The surface we are looking at belongs to a DUF930 domain-containing protein from Ancylobacter. It is a patch of strands, loops and a helix with acidic side chains, and a nanobody covers it.

Here is the target: MIRATRMLSEQALDSPRSRGLRRSLATLAGDERMAQLCDLEAMEQVQAWNASFQPDRLVDYALSDTRMEGDTLVAHGGAFRSRRQWYEISFRCELDPSQRKVIGFAFHVGEAIPRDEWAIDNLAASR

And here is the starting nanobody: QVQLQESGGGLVQAGGSLRLSCAASGNLSGLLRMGWYRQAPGKERELVAGIIRNGRAGYADSVKGRFTISRDNAKNTVYLQMNSLKPEDTAVYYCAVKIVVDEEYFLKETYWGQGTQVTVSS

The two are predicted to dock like this:
């Protein structure tokens, strides 16, 4: 289990490659916006933790539904894609109650998900 | 601890049907998913079908359209309905559940049944 000491999603949103996500977030509200922010934070934290990962997709509900506990989003059954391989991820993402930004993050990167299990989890090799 | 009891295996002719059952007991509060795996002689264990807490199901390509996984929450039981069985489906079938056992550290465990033999004759 890794506890993040710095939040990375706010700066990541300012990059040119995040233009589509910024546009989507502008139209989202409530839990959907918070989930997208937490997913972005997760991908940035994984890359910062281990540079051999290049996360490009994350499905926070791959193995189970997420849940909200107050301003904290908990994902015990997430998956992220890096270099055409899916990996398990669990995370706890704390949000600012008034600003809707990430203020706390803890995570664990699990095993690579065997390819024969991708169909069960609705995971794609590309796209 | 979680304990799993499989039943419903047996011998059946090709084209036939079987229904496997797996009754789960113990602390299921951290349940992520339940599933069926199979292992034929000389082969690696492979995932056949899985179902998560909200009922979303997924299947291996080799069984899509023939097998259906379902769950009875009142009995804590998961089922695998196997239709249009082929000799290639012959294997020991194992029920498995994946459970969060420590929320703070994201610890998970997988519990396995003892397996039930399915034999499909031509």
């Amino acid at each position: 289990m890794i506890r993040a000491t710095r939040m990375l999603s706010e700066q990541a949103l300012d990059s040119p490659r995040s233009r589509g996500l910024r546009r989507s977030l502008a139209t989202l509200a409530g839990d959907e916006r918070m989930a997208q922010l937490c997913d972005l934070e997760a991908m940035e934290q994984v890359q910062a933790w281990n540079a051999s990962f290049q996360p490009d997709r994350l499905v926070d509900y791959a193995l189970s539904d997420t849940r909200m506990e107050g301003d904290t989003l908990v994902a015990h059954g997430g998956a992220f894609r890096s270099r055409r391989q899916w990996y398990e991820i669990s995370f706890r993402c704390e949000l600012d109650p008034s600003q809707r930004k990430v203020i706390g993050f803890a995570f664990h990167v699990g095993e690579a998900i065997p390819r024969d299990e991708w169909a069960i989890d609705n995971l794609a090799a590309s796209r | 601890q979680v304990q799993l009891q499989e039943s419903g295996g047996g011998l059946v002719q090709a084209g036939g049907s079987l229904r496997l059952s797996c009754a789960a007991s113990g602390n299921l509060s951290g349940l992520l998913r339940m599933g069926w795996y199979r292992q034929a002689p000389g082969k690696e264990r492979e995932l056949v079908a899985g179902i998560i807490r909200n009922g979303r199901a997924g299947y291996a390509d080799s069984v899509k359209g023939r097998f259906t996984i379902s769950r009875d929450n009142a009995k804590n039981t998961v089922y695998l309905q196997m239709n249009s069985l082929k000799p290639e489906d012959t294997a020991v079938y194992y029920c498995a559940v994946k459970i969060v056992v420590d929320e703070e550290y994201f610890l998970k465990e997988t519990y396995w049944g003892q397996g039930t033999q399915v034999t499909v004759s031509s």

Every structure and effect I describe is computed by a predictive model; nothing is measured. Each variant is built on the best design so far, the incumbent, and compared with it. Mutated residues are always the binder's, and the partners they touch are the target's.

We begin with L32→I and R56→K. The leucine rests on S64 and H76, and the arginine hydrogen-bonds to the backbone of Y61 and A62. The predicted hold on the target is looser. Isoleucine loses H76 and lysine loses the backbone bonds; either could be responsible.

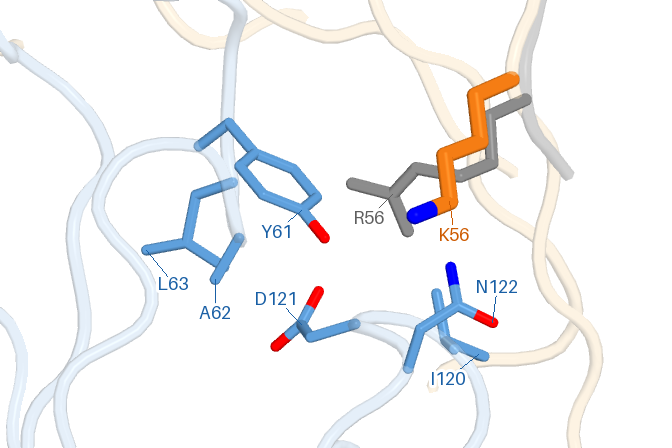
R56→K, with the old side chain gray, the new one orange, and target residues, including Y61, A62 and N122, blue. Each close-up shows one of several predicted models, with close polar atoms joined by dashes; the description keeps to bonds found in a majority of the models.

Next is G58→A, where glycine just grazes I120. This is a predicted loss for binding. Alanine presses against I120, so perhaps its methyl group crowds a tight spot.

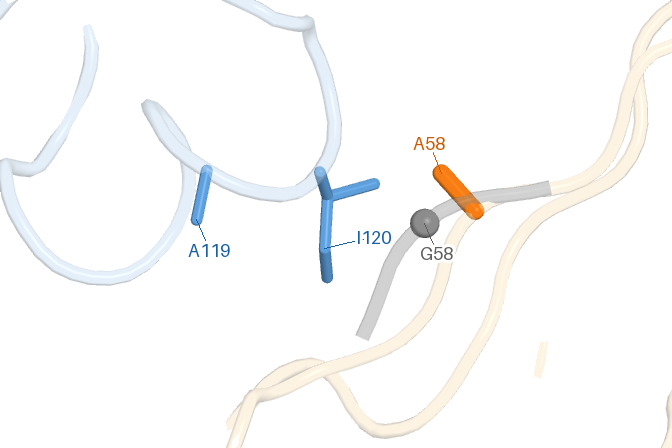
G58→A beside target A119 and I120.

Y105→S removes a ring that leans on M1. The mutation leaves modelled binding about as it is. Serine hardly reaches M1, while binder E104 gains a salt bridge to R92. The ring looks dispensable.

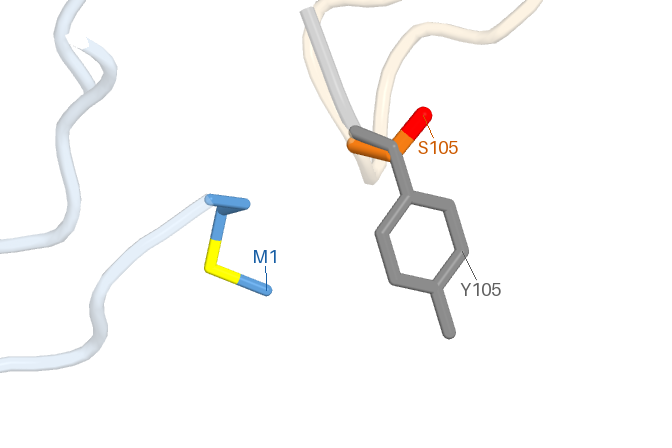
Y105→S beside target M1.

Now take L32→K with Y105→N, replacing the leucine on S64 and H76 and the tyrosine on M1. The computed hold is far looser. The model cannot place this binder reliably; a charge at a snug position 32 may be the trouble.

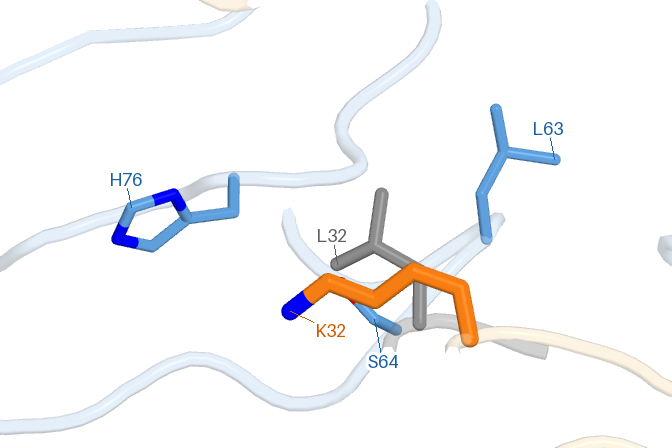
L32→K near target L63, S64 and H76.

K108→R changes a lysine that lies against H76 and hydrogen-bonds to its backbone and to S90. It is a large predicted loss. No trustworthy complex emerges. Since the charge is unchanged, arginine's broader head probably fails to fit.

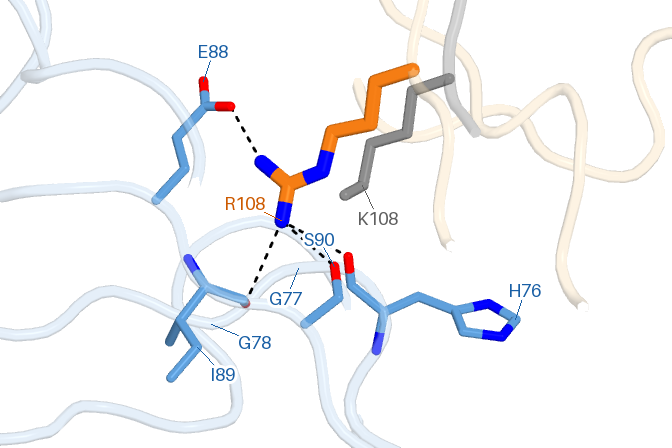
K108→R near target H76, E88 and S90.

I52→N and Y105→N alter residues touching S64 and M1, respectively. Together they leave expected binding roughly unchanged, and the incumbent stays. N52 meets L63 and bonds to the backbone of A62, but binder E103 loses its hydrogen bond to H76. Gains and losses may cancel.

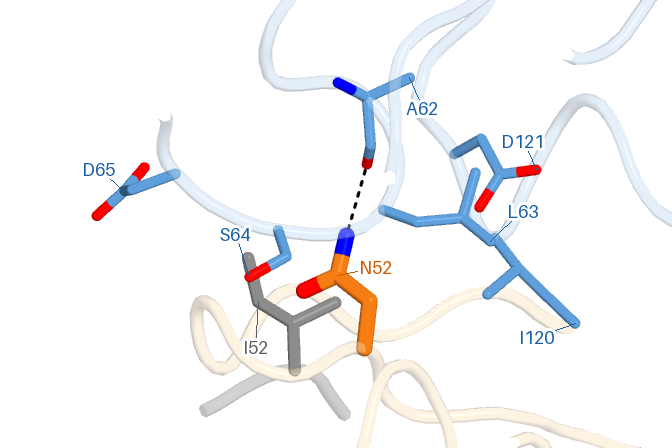
I52→N near target A62, L63 and S64.

This variant combines L32→T, G50→N and I52→F. The leucine touches S64 and H76, the glycine brushes I120, and the isoleucine sits on S64. The modelled grip loosens. Phenylalanine adds L63, but threonine gives up H76 and binder R33 loses its salt bridge to D121, which may outweigh the added packing.

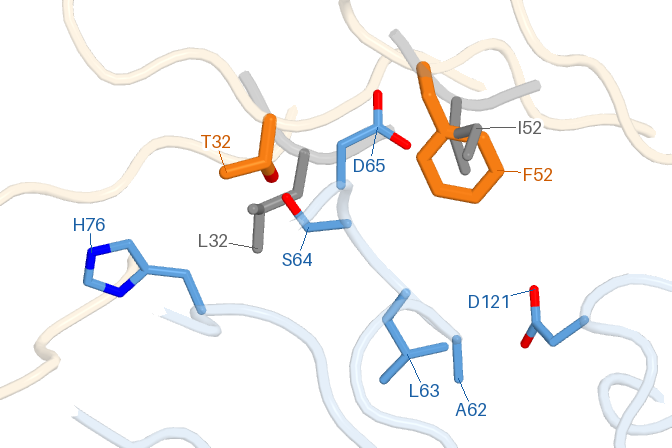
I52→F and L32→T near target L63, S64, H76 and D121.

R33→E reverses a charge that pairs with E117 and D121. The prediction is a heavy loss for binding. No dependable arrangement is found, plausibly because the acidic helix repels glutamate.

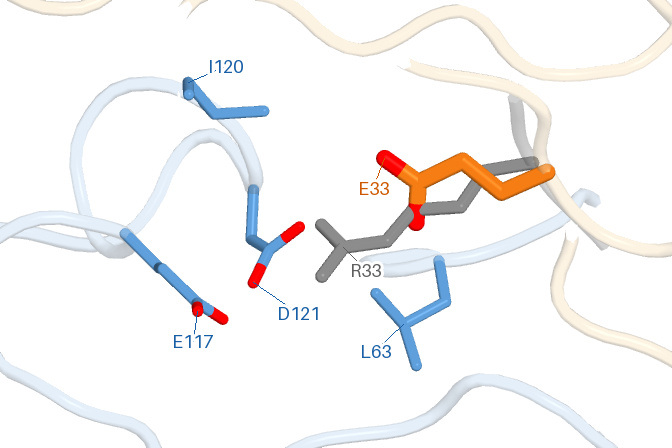
R33→E near target E117, I120 and D121.

Now Y105→N comes with L107→K. The tyrosine lies on M1, and the leucine has no lasting partner. The pair strengthens predicted binding and gives us a new incumbent. N105 skims M1, K107 finds no steady contact, and binder E104 gains a salt bridge to R92. That bridge also appears with the neutral Y105→S, so the contacts don't explain the gain.

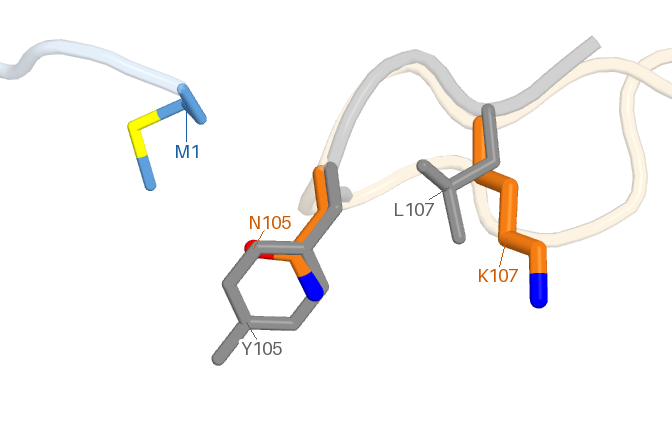
Y105→N and L107→K with target M1.

From there we try L32→V, at the leucine on S64 and H76, and N105→V, at the asparagine skimming M1. The predicted hold is much looser. V32 touches L63 and S64, and V105 settles on M1. Binder E104 loses both its salt bridge and its backbone hydrogen bond to R92, possibly the main cost.

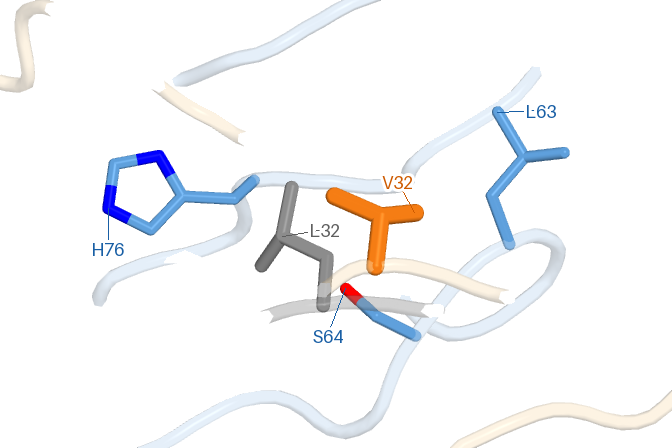
L32→V near target L63, S64 and H76.

Consider L32→F, G58→S and F106→L. Besides the leucine on S64 and H76 and the glycine by I120, this changes a phenylalanine nestled among M1, H76, S90 to R92 and A106 to H108. It is a large computed loss. The binder's placement becomes uncertain, and we cannot single out one mutation.

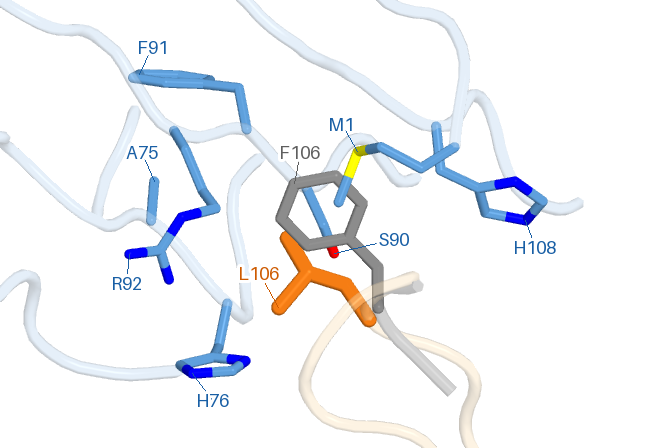
F106→L among target M1, H76, S90, F91, R92 and H108.

V100→I with F106→L changes a valine on H76 and that same nestled ring. This sharply weakens predicted binding, again leaving no credible complex. Both variants share F106→L, which suggests that leucine cannot fill the ring's pocket, though neither isolates it.

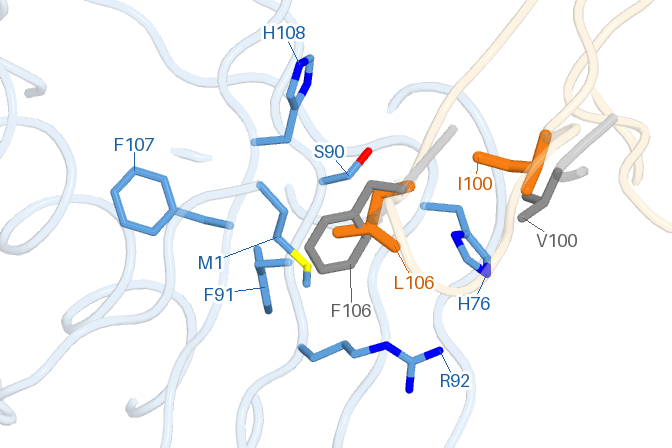
F106→L and V100→I near target H76, R92 and H108.

Here is I52→N alone, replacing the isoleucine on S64. The expected hold is looser. Asparagine again reaches L63 and the backbone of A62, but binder L32 leaves S64, and binder E103 and K108 each lose a contact with H76. Apparently the new bond does not repay those losses.

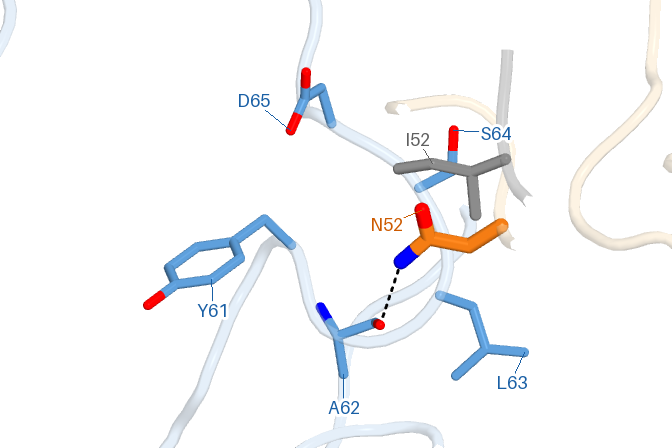
I52→N beside target Y61 to D65.

Now I52→N is joined by S29→F and R56→N. The isoleucine touches S64, the serine has no regular partner, and the arginine bonds to the backbone of Y61 and A62. This is a predicted gain, and all three are carried forward. F29 makes no stable contact. N52 lies against L63 and bonds to D121 and the backbone of A62 and I120, while N56 bonds to the backbone of A119 and I120. Binder R33 and Y37 pick up E117. The shorter residue at 56 may let this loop engage the helix, which would explain why N52 fares differently here.

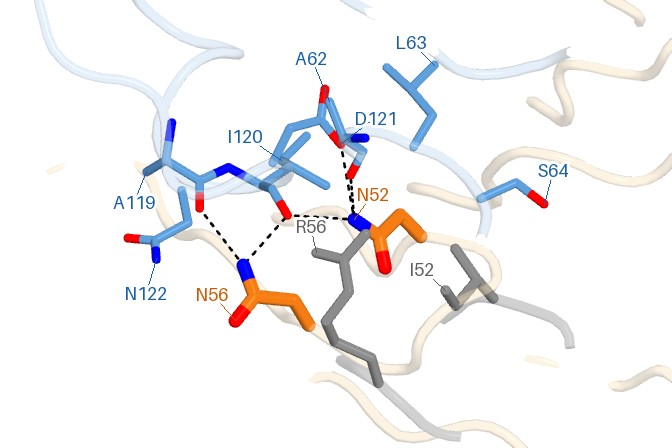
R56→N and I52→N near target A62, A119, I120 and D121.

K98→Y replaces a lysine salt-bridged to E88. It strengthens modelled binding and joins the incumbent. Tyrosine hydrogen-bonds to E88 and lies against both E88 and L63, so it probably wins by adding packing while keeping a polar link.

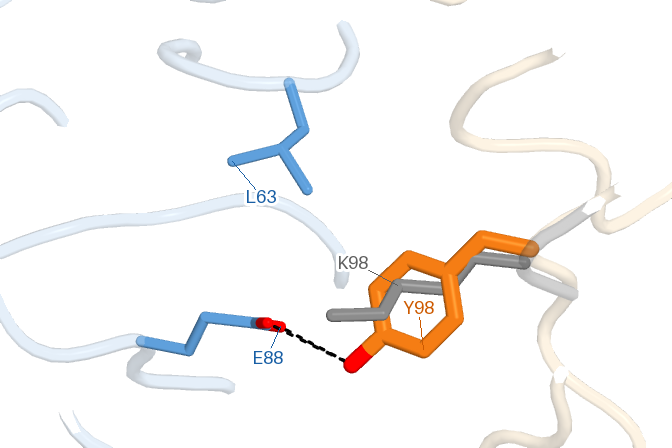
K98→Y beside target L63 and E88.

F106→H and K108→N change the pocket ring and the lysine that now links H76, S90 and E88. The computed grip is far looser. Histidine keeps only M1 and H108, and asparagine only a hydrogen bond to E88. Likely one is too polar for the pocket and the other too short.

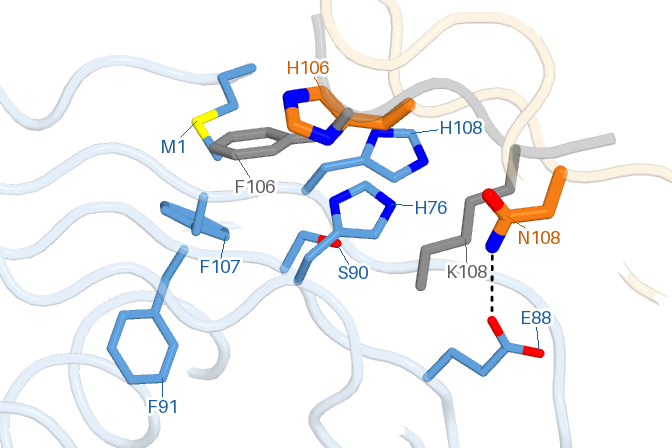
F106→H and K108→N near target M1, H76, E88, S90 and H108.

Take N52→L with Y98→R. The asparagine bonds to A62, I120 and D121, and the tyrosine sits on L63 and E88. The result is a steep predicted loss. Leucine keeps L63 but none of the hydrogen bonds; arginine pairs with E88 but leaves L63. A salt bridge seems poor compensation.

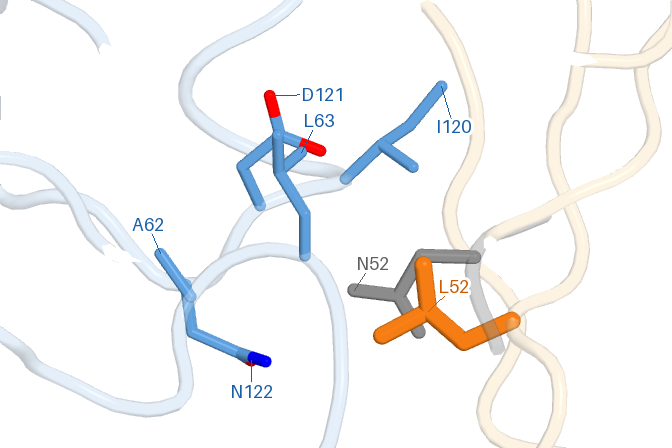
N52→L near target A62, L63, I120 and D121.

R33→E, G58→R and Y98→V replace the arginine on E117, I120 and D121, the glycine brushing A119 and I120, and the tyrosine on L63 and E88. They greatly weaken expected binding. The model settles on no convincing complex; repulsion, crowding and lost packing could all contribute.

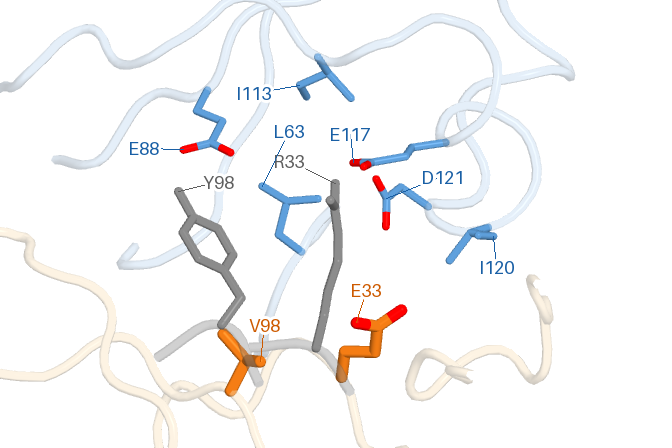
R33→E and Y98→V near target L63, E88, E117 and D121.

The best design overall therefore carries S29→F, I52→N, R56→N, K98→Y, Y105→N and L107→K. It is predicted to bind far better than the start, with a confidently modelled interface.

Its sequence is: QVQLQESGGGLVQAGGSLRLSCAASGNLFGLLRMGWYRQAPGKERELVAGINRNGNAGYADSVKGRFTISRDNAKNTVYLQMNSLKPEDTAVYYCAVYIVVDEENFKKETYWGQGTQVTVSS

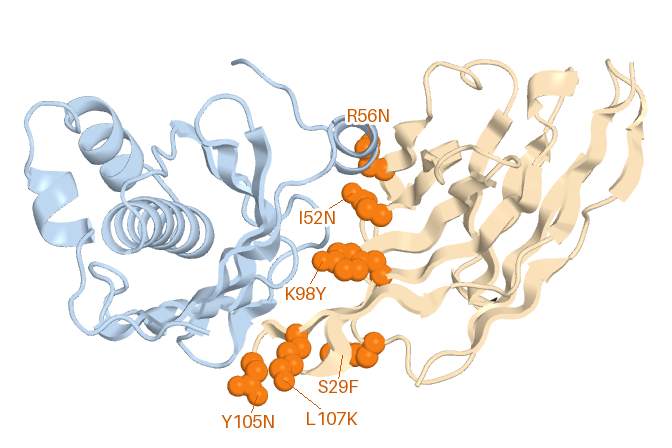
The whole final complex, target pale blue and binder pale orange, with side chains that differ from the start as orange spheres.

So what does this target want? Along its strands, the predictions favor a binder with phenylalanine at 106 to fill the pocket, lysine at 108 to reach H76, E88 and S90, and tyrosine at 98 to span E88 and L63. At the acidic helix, they favor arginine at 33 and hydrogen-bonding asparagines at 52 and 56, a pair seen only alongside binder F29. Position 105 seems to need no ring. They lean toward keeping leucine at 32, though it is never changed alone, and they argue against a negative charge at 33, a side chain at 58, arginine at 108, and anything smaller or more polar at 106.